Designing an antibody Fv against the Malassezia yippee-like protein

The surface this antibody covers on the yippee-like protein from Malassezia has an acidic stretch of strand and loop, a neighbouring patch of aromatic and aliphatic side chains, and a flank carrying arginines and a lysine.

The target sequence, possibly one domain of the protein, is: MGWNQRVYLNSAQIYVCKNCKTHLATEANVISKDFSGKLGEAYLMWQVVNSEEDEFEEREMRTGKHVVCDIYCSRCRNYVGWKYCYAFLSSERYKEGKYLLEAARLTRSGYDRDDD

The starting heavy and light chains are: VH: QVQLQQSDAELVKPGASVKISCKASGYTFTFPGMHWVKQKPEQGLEWIGYIDIDNGNTKYNEKFKGKATLTADKSSSTAYMQLNSLTSEDSAVYFCKMTSRPYWGQGTTLTVSS VL: DIVMTQSQKFMSTSLGNRVSVTCKASQNIYNFLAWFQQKPGQSPKTLIYSATSLASGVPDRFTGSGSGTDFTLTINNVQSEDLAEYFCQQLFQSNRTFGGGTKLEIK

Backbone model:
Amino acid sequence: MGWNQRVYLNSAQIYVCKNCKTHLATEANVISKDFSGKLGEAYLMWQVVNSEEDEFEEREMRTGKHVVCDIYCSRCRNYVGWKYCYAFLSSERYKEGKYLLEAARLTRSGYDRDDD
Amino acid sequence: QVQLQQSDAELVKPGASVKISCKASGYTFTFPGMHWVKQKPEQGLEWIGYIDIDNGNTKYNEKFKGKATLTADKSSSTAYMQLNSLTSEDSAVYFCKMTSRPYWGQGTTLTVSS
Amino acid sequence: DIVMTQSQKFMSTSLGNRVSVTCKASQNIYNFLAWFQQKPGQSPKTLIYSATSLASGVPDRFTGSGSGTDFTLTINNVQSEDLAEYFCQQLFQSNRTFGGGTKLEIK
């Protein structure tokens, strides 16, 4: 029998849920910041923690059809992005298993970085 | 604690139209998808269509184009399904179901009787 | 459209037994399949998502298996509250088709 325990990331640069500060990802998880989500700027990530996945949905995107599942912060249940589950175009298959986080739903915890 | 509350059962005559509502509460409306599903006893479940409550975009099962019209009112967090030109084949229980958080409404029974 | 087939419409078993409900897709749907339980007079309830993942609050005597075209829902140690209809749904394509359902009776 297991309880769902929150993961606490141990890194100098952590992205947290803007609403409840739950840890979601580290800067090292970022693959690219040149993505767009529903809310504007978004980040493609190797891994995201403390998220819950919704049902699969086929979604038409500029880069073709994908199957995705929206993801929500496990604590406050606010929408934070989606997971790429399947890409119909082979050129887009590199996204499969990766996550997109909405920059508008993130803030950095304990981070004092100058965006040079 | 998301809840989907559907409107009451309807008894209508053939040829009429009916509008079934599904009101969502207990969440923010950012990116809610609302699906509609038809259930007849012996015929199982059929997906009718989808509406994005924020922008009104819809997708329909081809079988239900012309039969069903999906709309939404973002300010009241309510999705609607209008069924037109009713026949006995439209007698069923209709469910709304939220995409982004898979919650089901309680169902609305429609009886089309001459 | 992707056709989802549940070849058994009715199954009968006894308390404590193990039963398996099958679902076959007309084409590869990878793992984009959910299982639902619907008790008489109630709305459907998600049991399994992503073919094998147990939904929150569902007893671990329910398990899902399979991928591609052949999927199975297994109920171990069947309980009286498992009296219900079970159906699968593919979520690979927008027209989210359902299986025809399998009604489980408990002797």

Numbering runs sequentially along each chain. Every structure here is a model, and every gain, loss or tie is a computed estimate rather than a measurement. Each variant is built from and compared with the parent sequence, meaning the best design so far.

The first variant swaps heavy proline 102 to lysine, light leucine 91 to methionine and light arginine 96 to methionine. It is far inferior by the score. In the parent sequence, all three touch target Glu55, and light Arg96 forms a salt bridge with it while hydrogen bonding to the target Phe56 backbone. Methionine cannot replace that charge, a plausible cost, but the variant has no reliable docked model to confirm it.

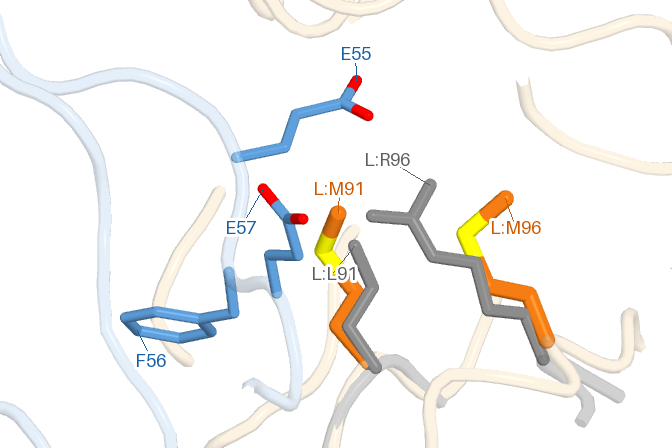
Light leucine 91 and arginine 96 to methionine beside target Glu55, Phe56 and Glu57, with old side chains gray, new ones orange and target residues blue. In every panel, a dashed line is a polar contact in that particular model; a bond that most other predictions lack is treated as absent in the text.

Changing heavy arginine 101 to glutamate, light serine 50 to threonine and light arginine 96 to serine also underperforms badly in silico. Heavy Arg101 sits near target Arg77, so reversing its charge looks attractive, but the acidic target Asp54 is nearby too. Light Ser50 lies against target Phe56, and the light Arg96 salt bridge is again removed. The binding geometry becomes uncertain, and no single swap can be blamed.

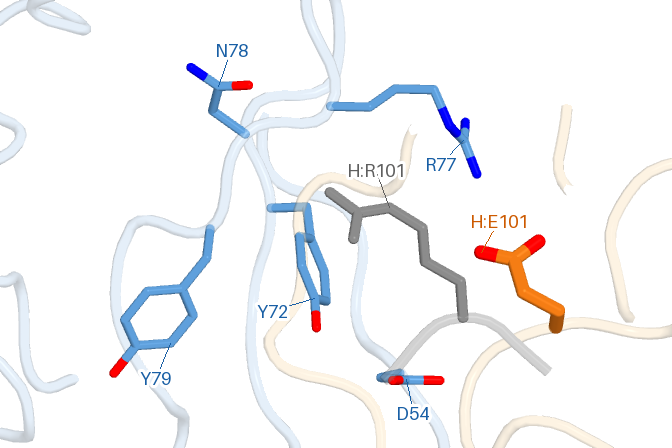
Heavy arginine 101 to glutamate, overlaid on the parent pose, with target Asp54, Tyr72 and Arg77.

Next come heavy proline 102 to arginine, light tyrosine 30 to arginine and light leucine 91 to serine. The variant is predicted to bind much more weakly. Light Tyr30 normally rests on and hydrogen bonds to target Tyr86, while light Leu91 covers target Glu55 and Phe56. Lost nonpolar surface or a heavy CDR3 without its proline could be responsible, though the model is too uncertain to say.

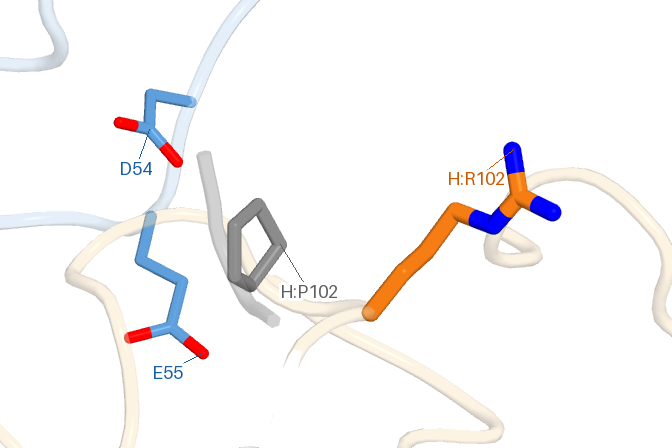
Heavy proline 102 to arginine, superimposed on the parent pose, near target Asp54 and Glu55.

A variant with heavy threonine 30 to aspartate, heavy proline 32 to valine and light tyrosine 30 to histidine outperforms by a wide margin in silico. At heavy position 30, a hydrogen bond to target Arg105 becomes a salt bridge. Heavy Val32, like the proline, makes no steady contact, and light His30 stays against target Tyr86 without the old hydrogen bond. The new charge pair is an appealing explanation, though its contribution is not isolated. All three swaps enter the parent sequence.

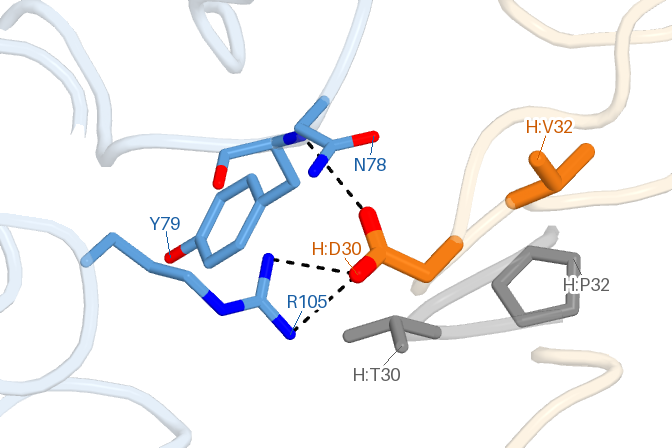
Heavy threonine 30 to aspartate and proline 32 to valine, with target Asn78, Tyr79 and Arg105.

With heavy phenylalanine 31 to lysine, heavy serine 100 to threonine and light serine 94 to alanine, predicted binding is far weaker. Heavy Phe31 lies against target Lys38, Leu39 and Tyr79, where a lysine would bring like charges together. The serines hydrogen bond to target Asp54 and Glu58 respectively, and alanine has no hydroxyl to offer. No dependable complex emerges to test these ideas.

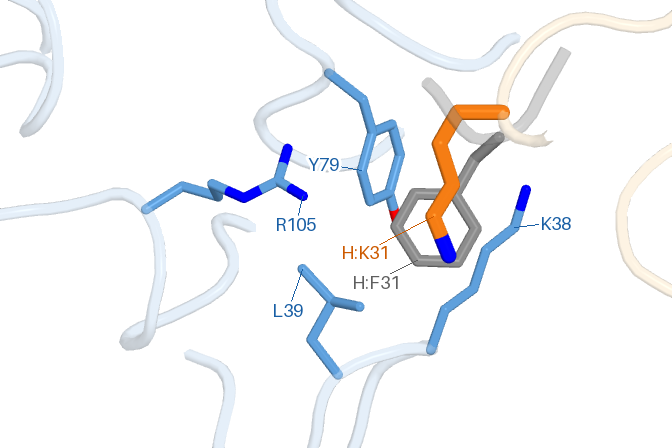
Heavy phenylalanine 31 to lysine among target Lys38, Leu39, Tyr79 and Arg105.

Heavy tyrosine 27 to threonine, heavy arginine 101 to tyrosine and light phenylalanine 92 to tyrosine together prove greatly inferior by the score. Heavy Tyr27 leans on target Arg77, while heavy Arg101 has no steady partner in this parent sequence. Light Phe92 nestles against target Val67, Tyr86 and Phe88, where an added hydroxyl may fit poorly. The variant cannot be placed with confidence.

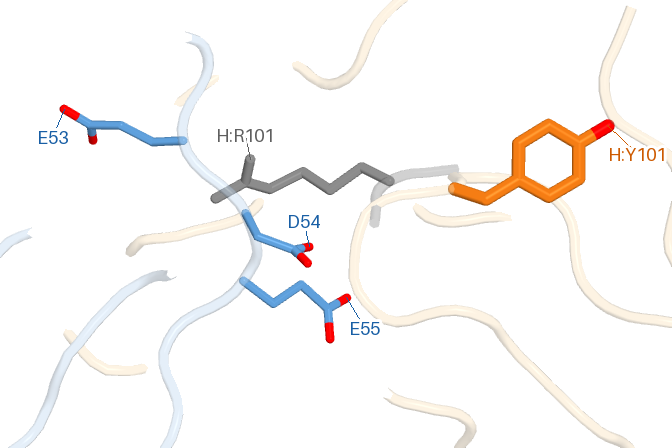
Heavy arginine 101 to tyrosine, laid over the parent pose, beside target Glu53, Asp54 and Glu55.

The next variant combines heavy aspartate 30 to glutamate, heavy threonine 99 to tyrosine and light phenylalanine 92 to isoleucine. It underperforms severely in silico. It lengthens the acid paired with target Arg105, puts a bulky ring where threonine hydrogen bonds to target Asp54, and takes a ring off the nonpolar patch. Any of these might explain its poorly defined docking.

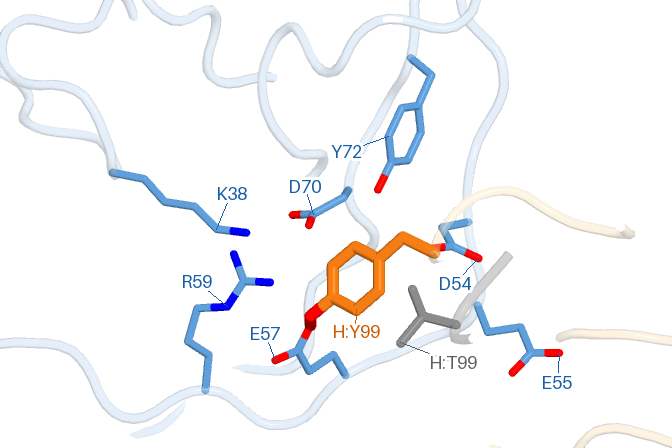
Heavy threonine 99 to tyrosine, with target residues including Asp54, Glu55 and Tyr72.

Heavy tyrosine 103 to isoleucine, on its own, comes out about level by the score. The tyrosine only grazes target Arg77 and the isoleucine makes no lasting contact, so this ring seems to contribute little. The parent sequence keeps its tyrosine.

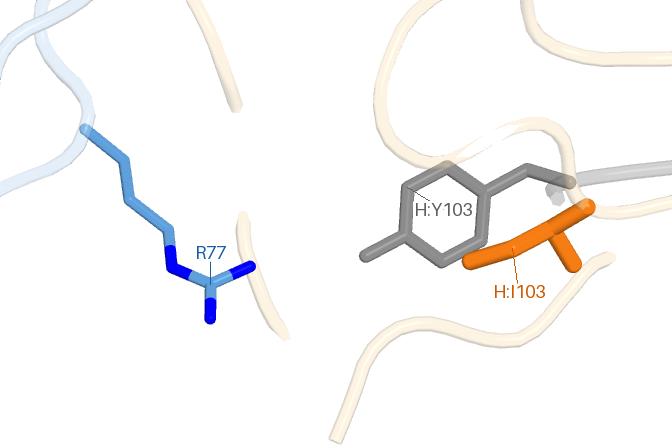
Heavy tyrosine 103 to isoleucine near target Arg77.

Swapping heavy aspartate 52 to glutamate, heavy threonine 99 to valine and light phenylalanine 92 to aspartate gives much weaker predicted binding. Heavy Asp52 only brushes target Lys38. Valine keeps the shape of threonine but lacks a hydroxyl for target Asp54, and light Asp92 would press a charge against nonpolar side chains. These are suspected costs, since the model finds no trustworthy arrangement.

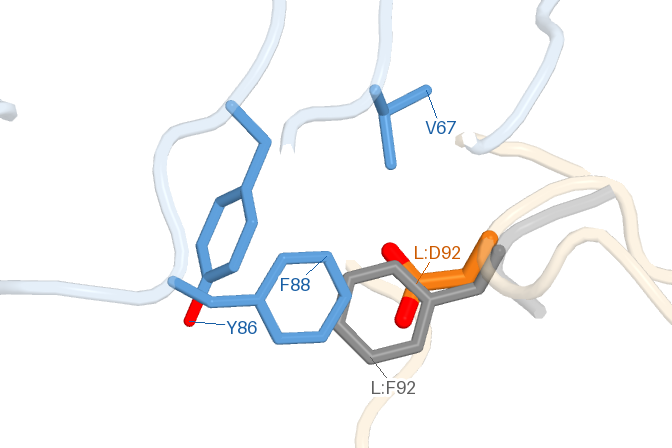
Light phenylalanine 92 to aspartate, overlaid on the parent pose, facing target Val67, Tyr86 and Phe88.

Heavy serine 100 to alanine, light phenylalanine 32 to leucine and light serine 94 to histidine make a variant that is far inferior by the score. Both serines give up hydrogen-bonding hydroxyls. Light Phe32 spans target Phe56, Val67, Cys85 and Tyr86, and leucine may be too small to cover them. With the complex unresolved, the effects cannot be separated.

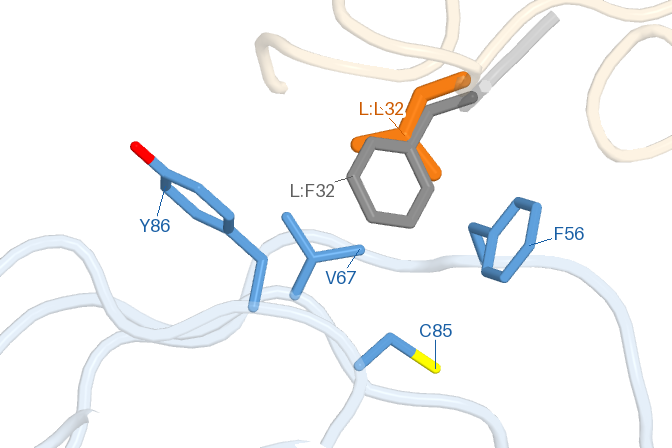
Light phenylalanine 32 to leucine, superimposed on the parent pose, with target Phe56, Val67, Cys85 and Tyr86.

Another variant takes heavy tyrosine 27 to glutamine, light phenylalanine 32 to alanine and light leucine 91 to isoleucine. In silico it underperforms by a long way. The ring against target Arg77 goes, and both light swaps alter residues that touch target Phe56. Alanine probably leaves a gap over the nonpolar patch, although no credible binding mode is available to inspect.

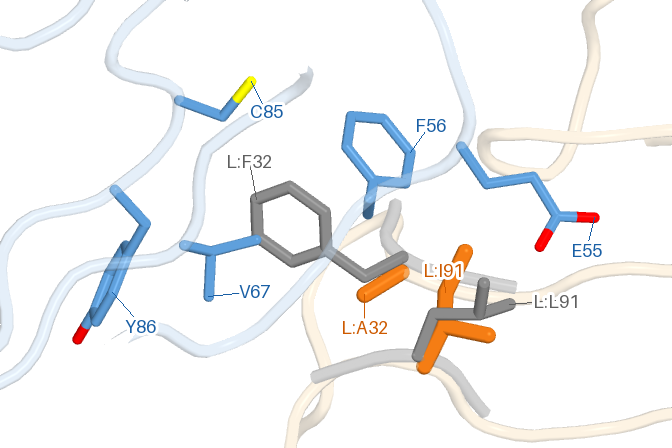
Light phenylalanine 32 to alanine and leucine 91 to isoleucine, laid over the parent pose, with target Glu55, Phe56, Val67, Cys85 and Tyr86.

Light phenylalanine 92 to histidine, tested alone, is predicted to bind far more weakly. Histidine keeps a flat ring but is smaller and more polar, and the well-defined fit against target Val67, Tyr86 and Phe88 is lost. Together with the tyrosine, isoleucine and aspartate variants, this suggests that the site prefers a fully nonpolar aromatic ring.

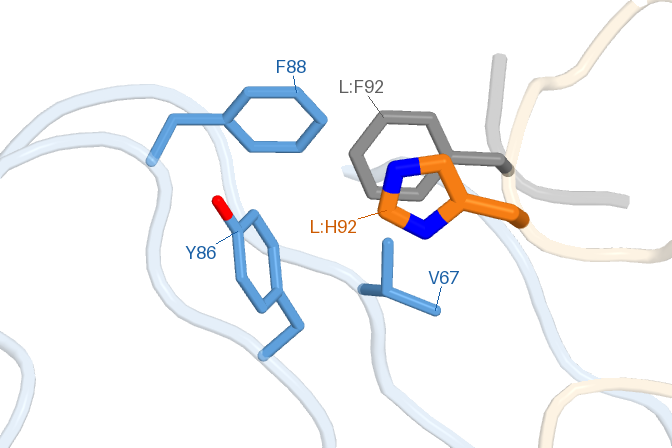
Light phenylalanine 92 to histidine against target Val67, Tyr86 and Phe88.

By itself, heavy aspartate 30 to glutamate is greatly inferior by the score. The charge that pairs with target Arg105 is unchanged, yet one extra methylene leaves the docking unreliable. Since the similarly short threonine also reaches that arginine, length seems to matter here. This swap could be enough to explain the earlier triple variant containing it.

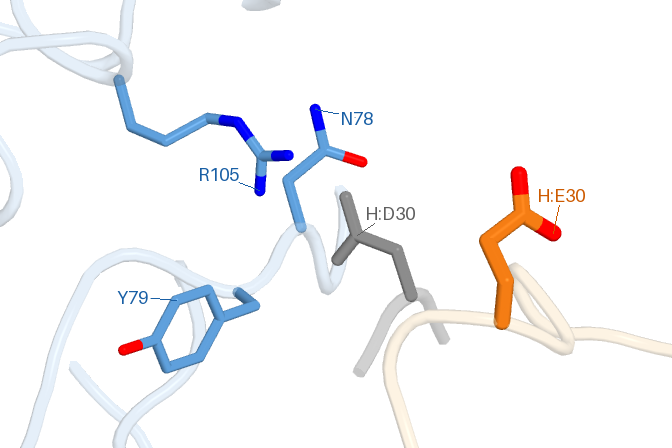
Heavy aspartate 30 to glutamate near target Asn78, Tyr79 and Arg105.

The single swap of heavy serine 100 to leucine is predicted to bind more tightly. Serine's side-chain hydrogen bond to target Asp54 disappears, but the backbone bond survives, and leucine settles against target Glu52, Asp54 and Tyr72. Heavy Thr99 and Arg101 also gain contact with target Glu55 and Glu52 respectively. Filling space appears to be worth more than the hydroxyl, and the smaller threonine and alanine tried earlier would offer less of that. Leucine joins the parent sequence.

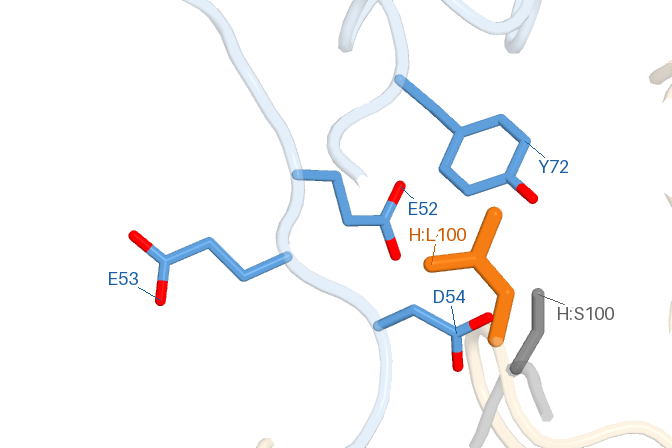
Heavy serine 100 to leucine with target Glu52, Glu53, Asp54 and Tyr72.

Heavy aspartate 52 to asparagine underperforms in silico. Neither residue holds a steady contact with the target, so the contacts do not explain the drop. The charge might act at longer range or help shape heavy CDR2.

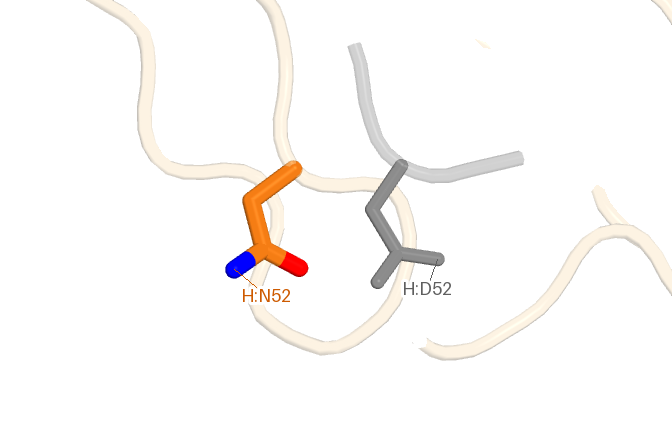
Heavy aspartate 52 to asparagine, with no target residue close enough to draw.

A variant carrying heavy phenylalanine 31 to tyrosine, heavy isoleucine 53 to leucine and light glutamine 93 to serine is superior by the score. Heavy Tyr31 keeps the contacts with target Leu39 and Tyr79 and the backbone bond to target Tyr72, but leaves target Lys38. Heavy position 53 stays out of steady contact, and light position 93 still just skims target Glu58. Heavy Tyr27, Asp30 and Val32 gain contact with target Arg77, Asn78 and Tyr72 respectively, while heavy Phe29 leaves target Arg77 and light Ser94 loses its hydrogen bonds to target Glu58. A better-seated heavy CDR1 may be the reason, but no swap can claim the credit alone. All three are kept.

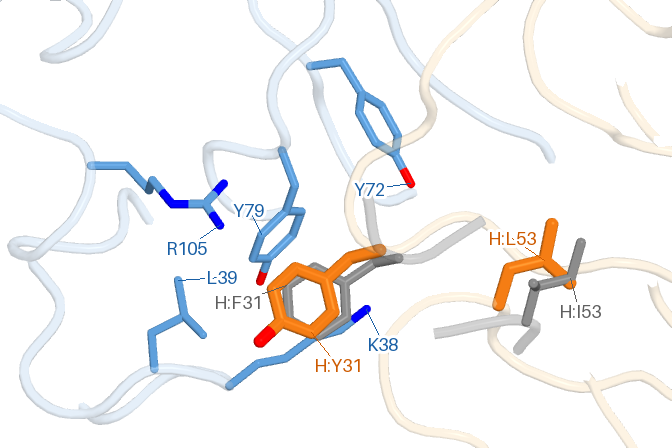
Heavy phenylalanine 31 to tyrosine and isoleucine 53 to leucine, with target Lys38, Leu39, Tyr72, Tyr79 and Arg105.

That variant is the best overall, far superior to the start by the score and with a confidently modelled interface. It carries heavy Asp30, Tyr31, Val32, Leu53 and Leu100, plus light His30 and Ser93.

Its sequence is: VH: QVQLQQSDAELVKPGASVKISCKASGYTFDYVGMHWVKQKPEQGLEWIGYIDLDNGNTKYNEKFKGKATLTADKSSSTAYMQLNSLTSEDSAVYFCKMTLRPYWGQGTTLTVSS VL: DIVMTQSQKFMSTSLGNRVSVTCKASQNIHNFLAWFQQKPGQSPKTLIYSATSLASGVPDRFTGSGSGTDFTLTINNVQSEDLAEYFCQQLFSSNRTFGGGTKLEIK

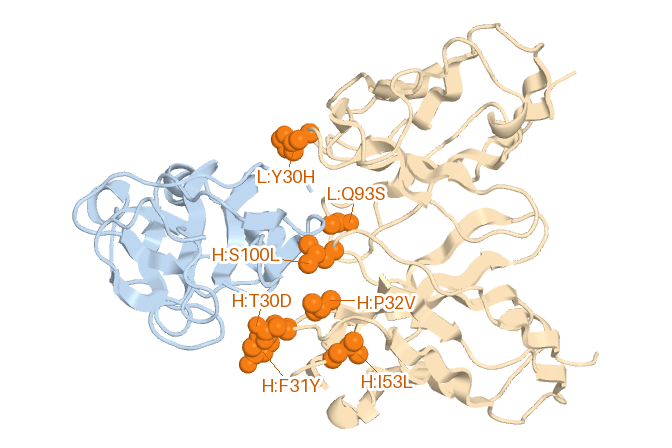
The whole final complex, with the target pale blue, the binder pale orange and side chains that differ from the start as orange spheres.

On the target's nonpolar patch of Phe56, Val67, Cys85, Tyr86 and Phe88, the predictions favor phenylalanine at light positions 32 and 92, with light Leu91 and His30 alongside. The evidence is most direct at light 92. On the basic flank they favor a short acid, heavy Asp30, facing target Arg105, and an aromatic ring at heavy 31 against target Leu39 and Tyr79.

Along the acidic stretch, the favored design pairs heavy Lys97 and light Arg96 with target Glu55, heavy Lys59 with target Glu57, and heavy Arg101 with target Glu52. Heavy Thr99 hydrogen bonds to target Asp54, and heavy Leu100 adds nonpolar bulk beside target Tyr72. None of those basic residues, nor Thr99, is tested alone.

The predictions argue against histidine at light 92, a longer acid at heavy 30 and asparagine at heavy 52. Less directly, they discourage shrinking light Phe32 or removing the charge of light Arg96.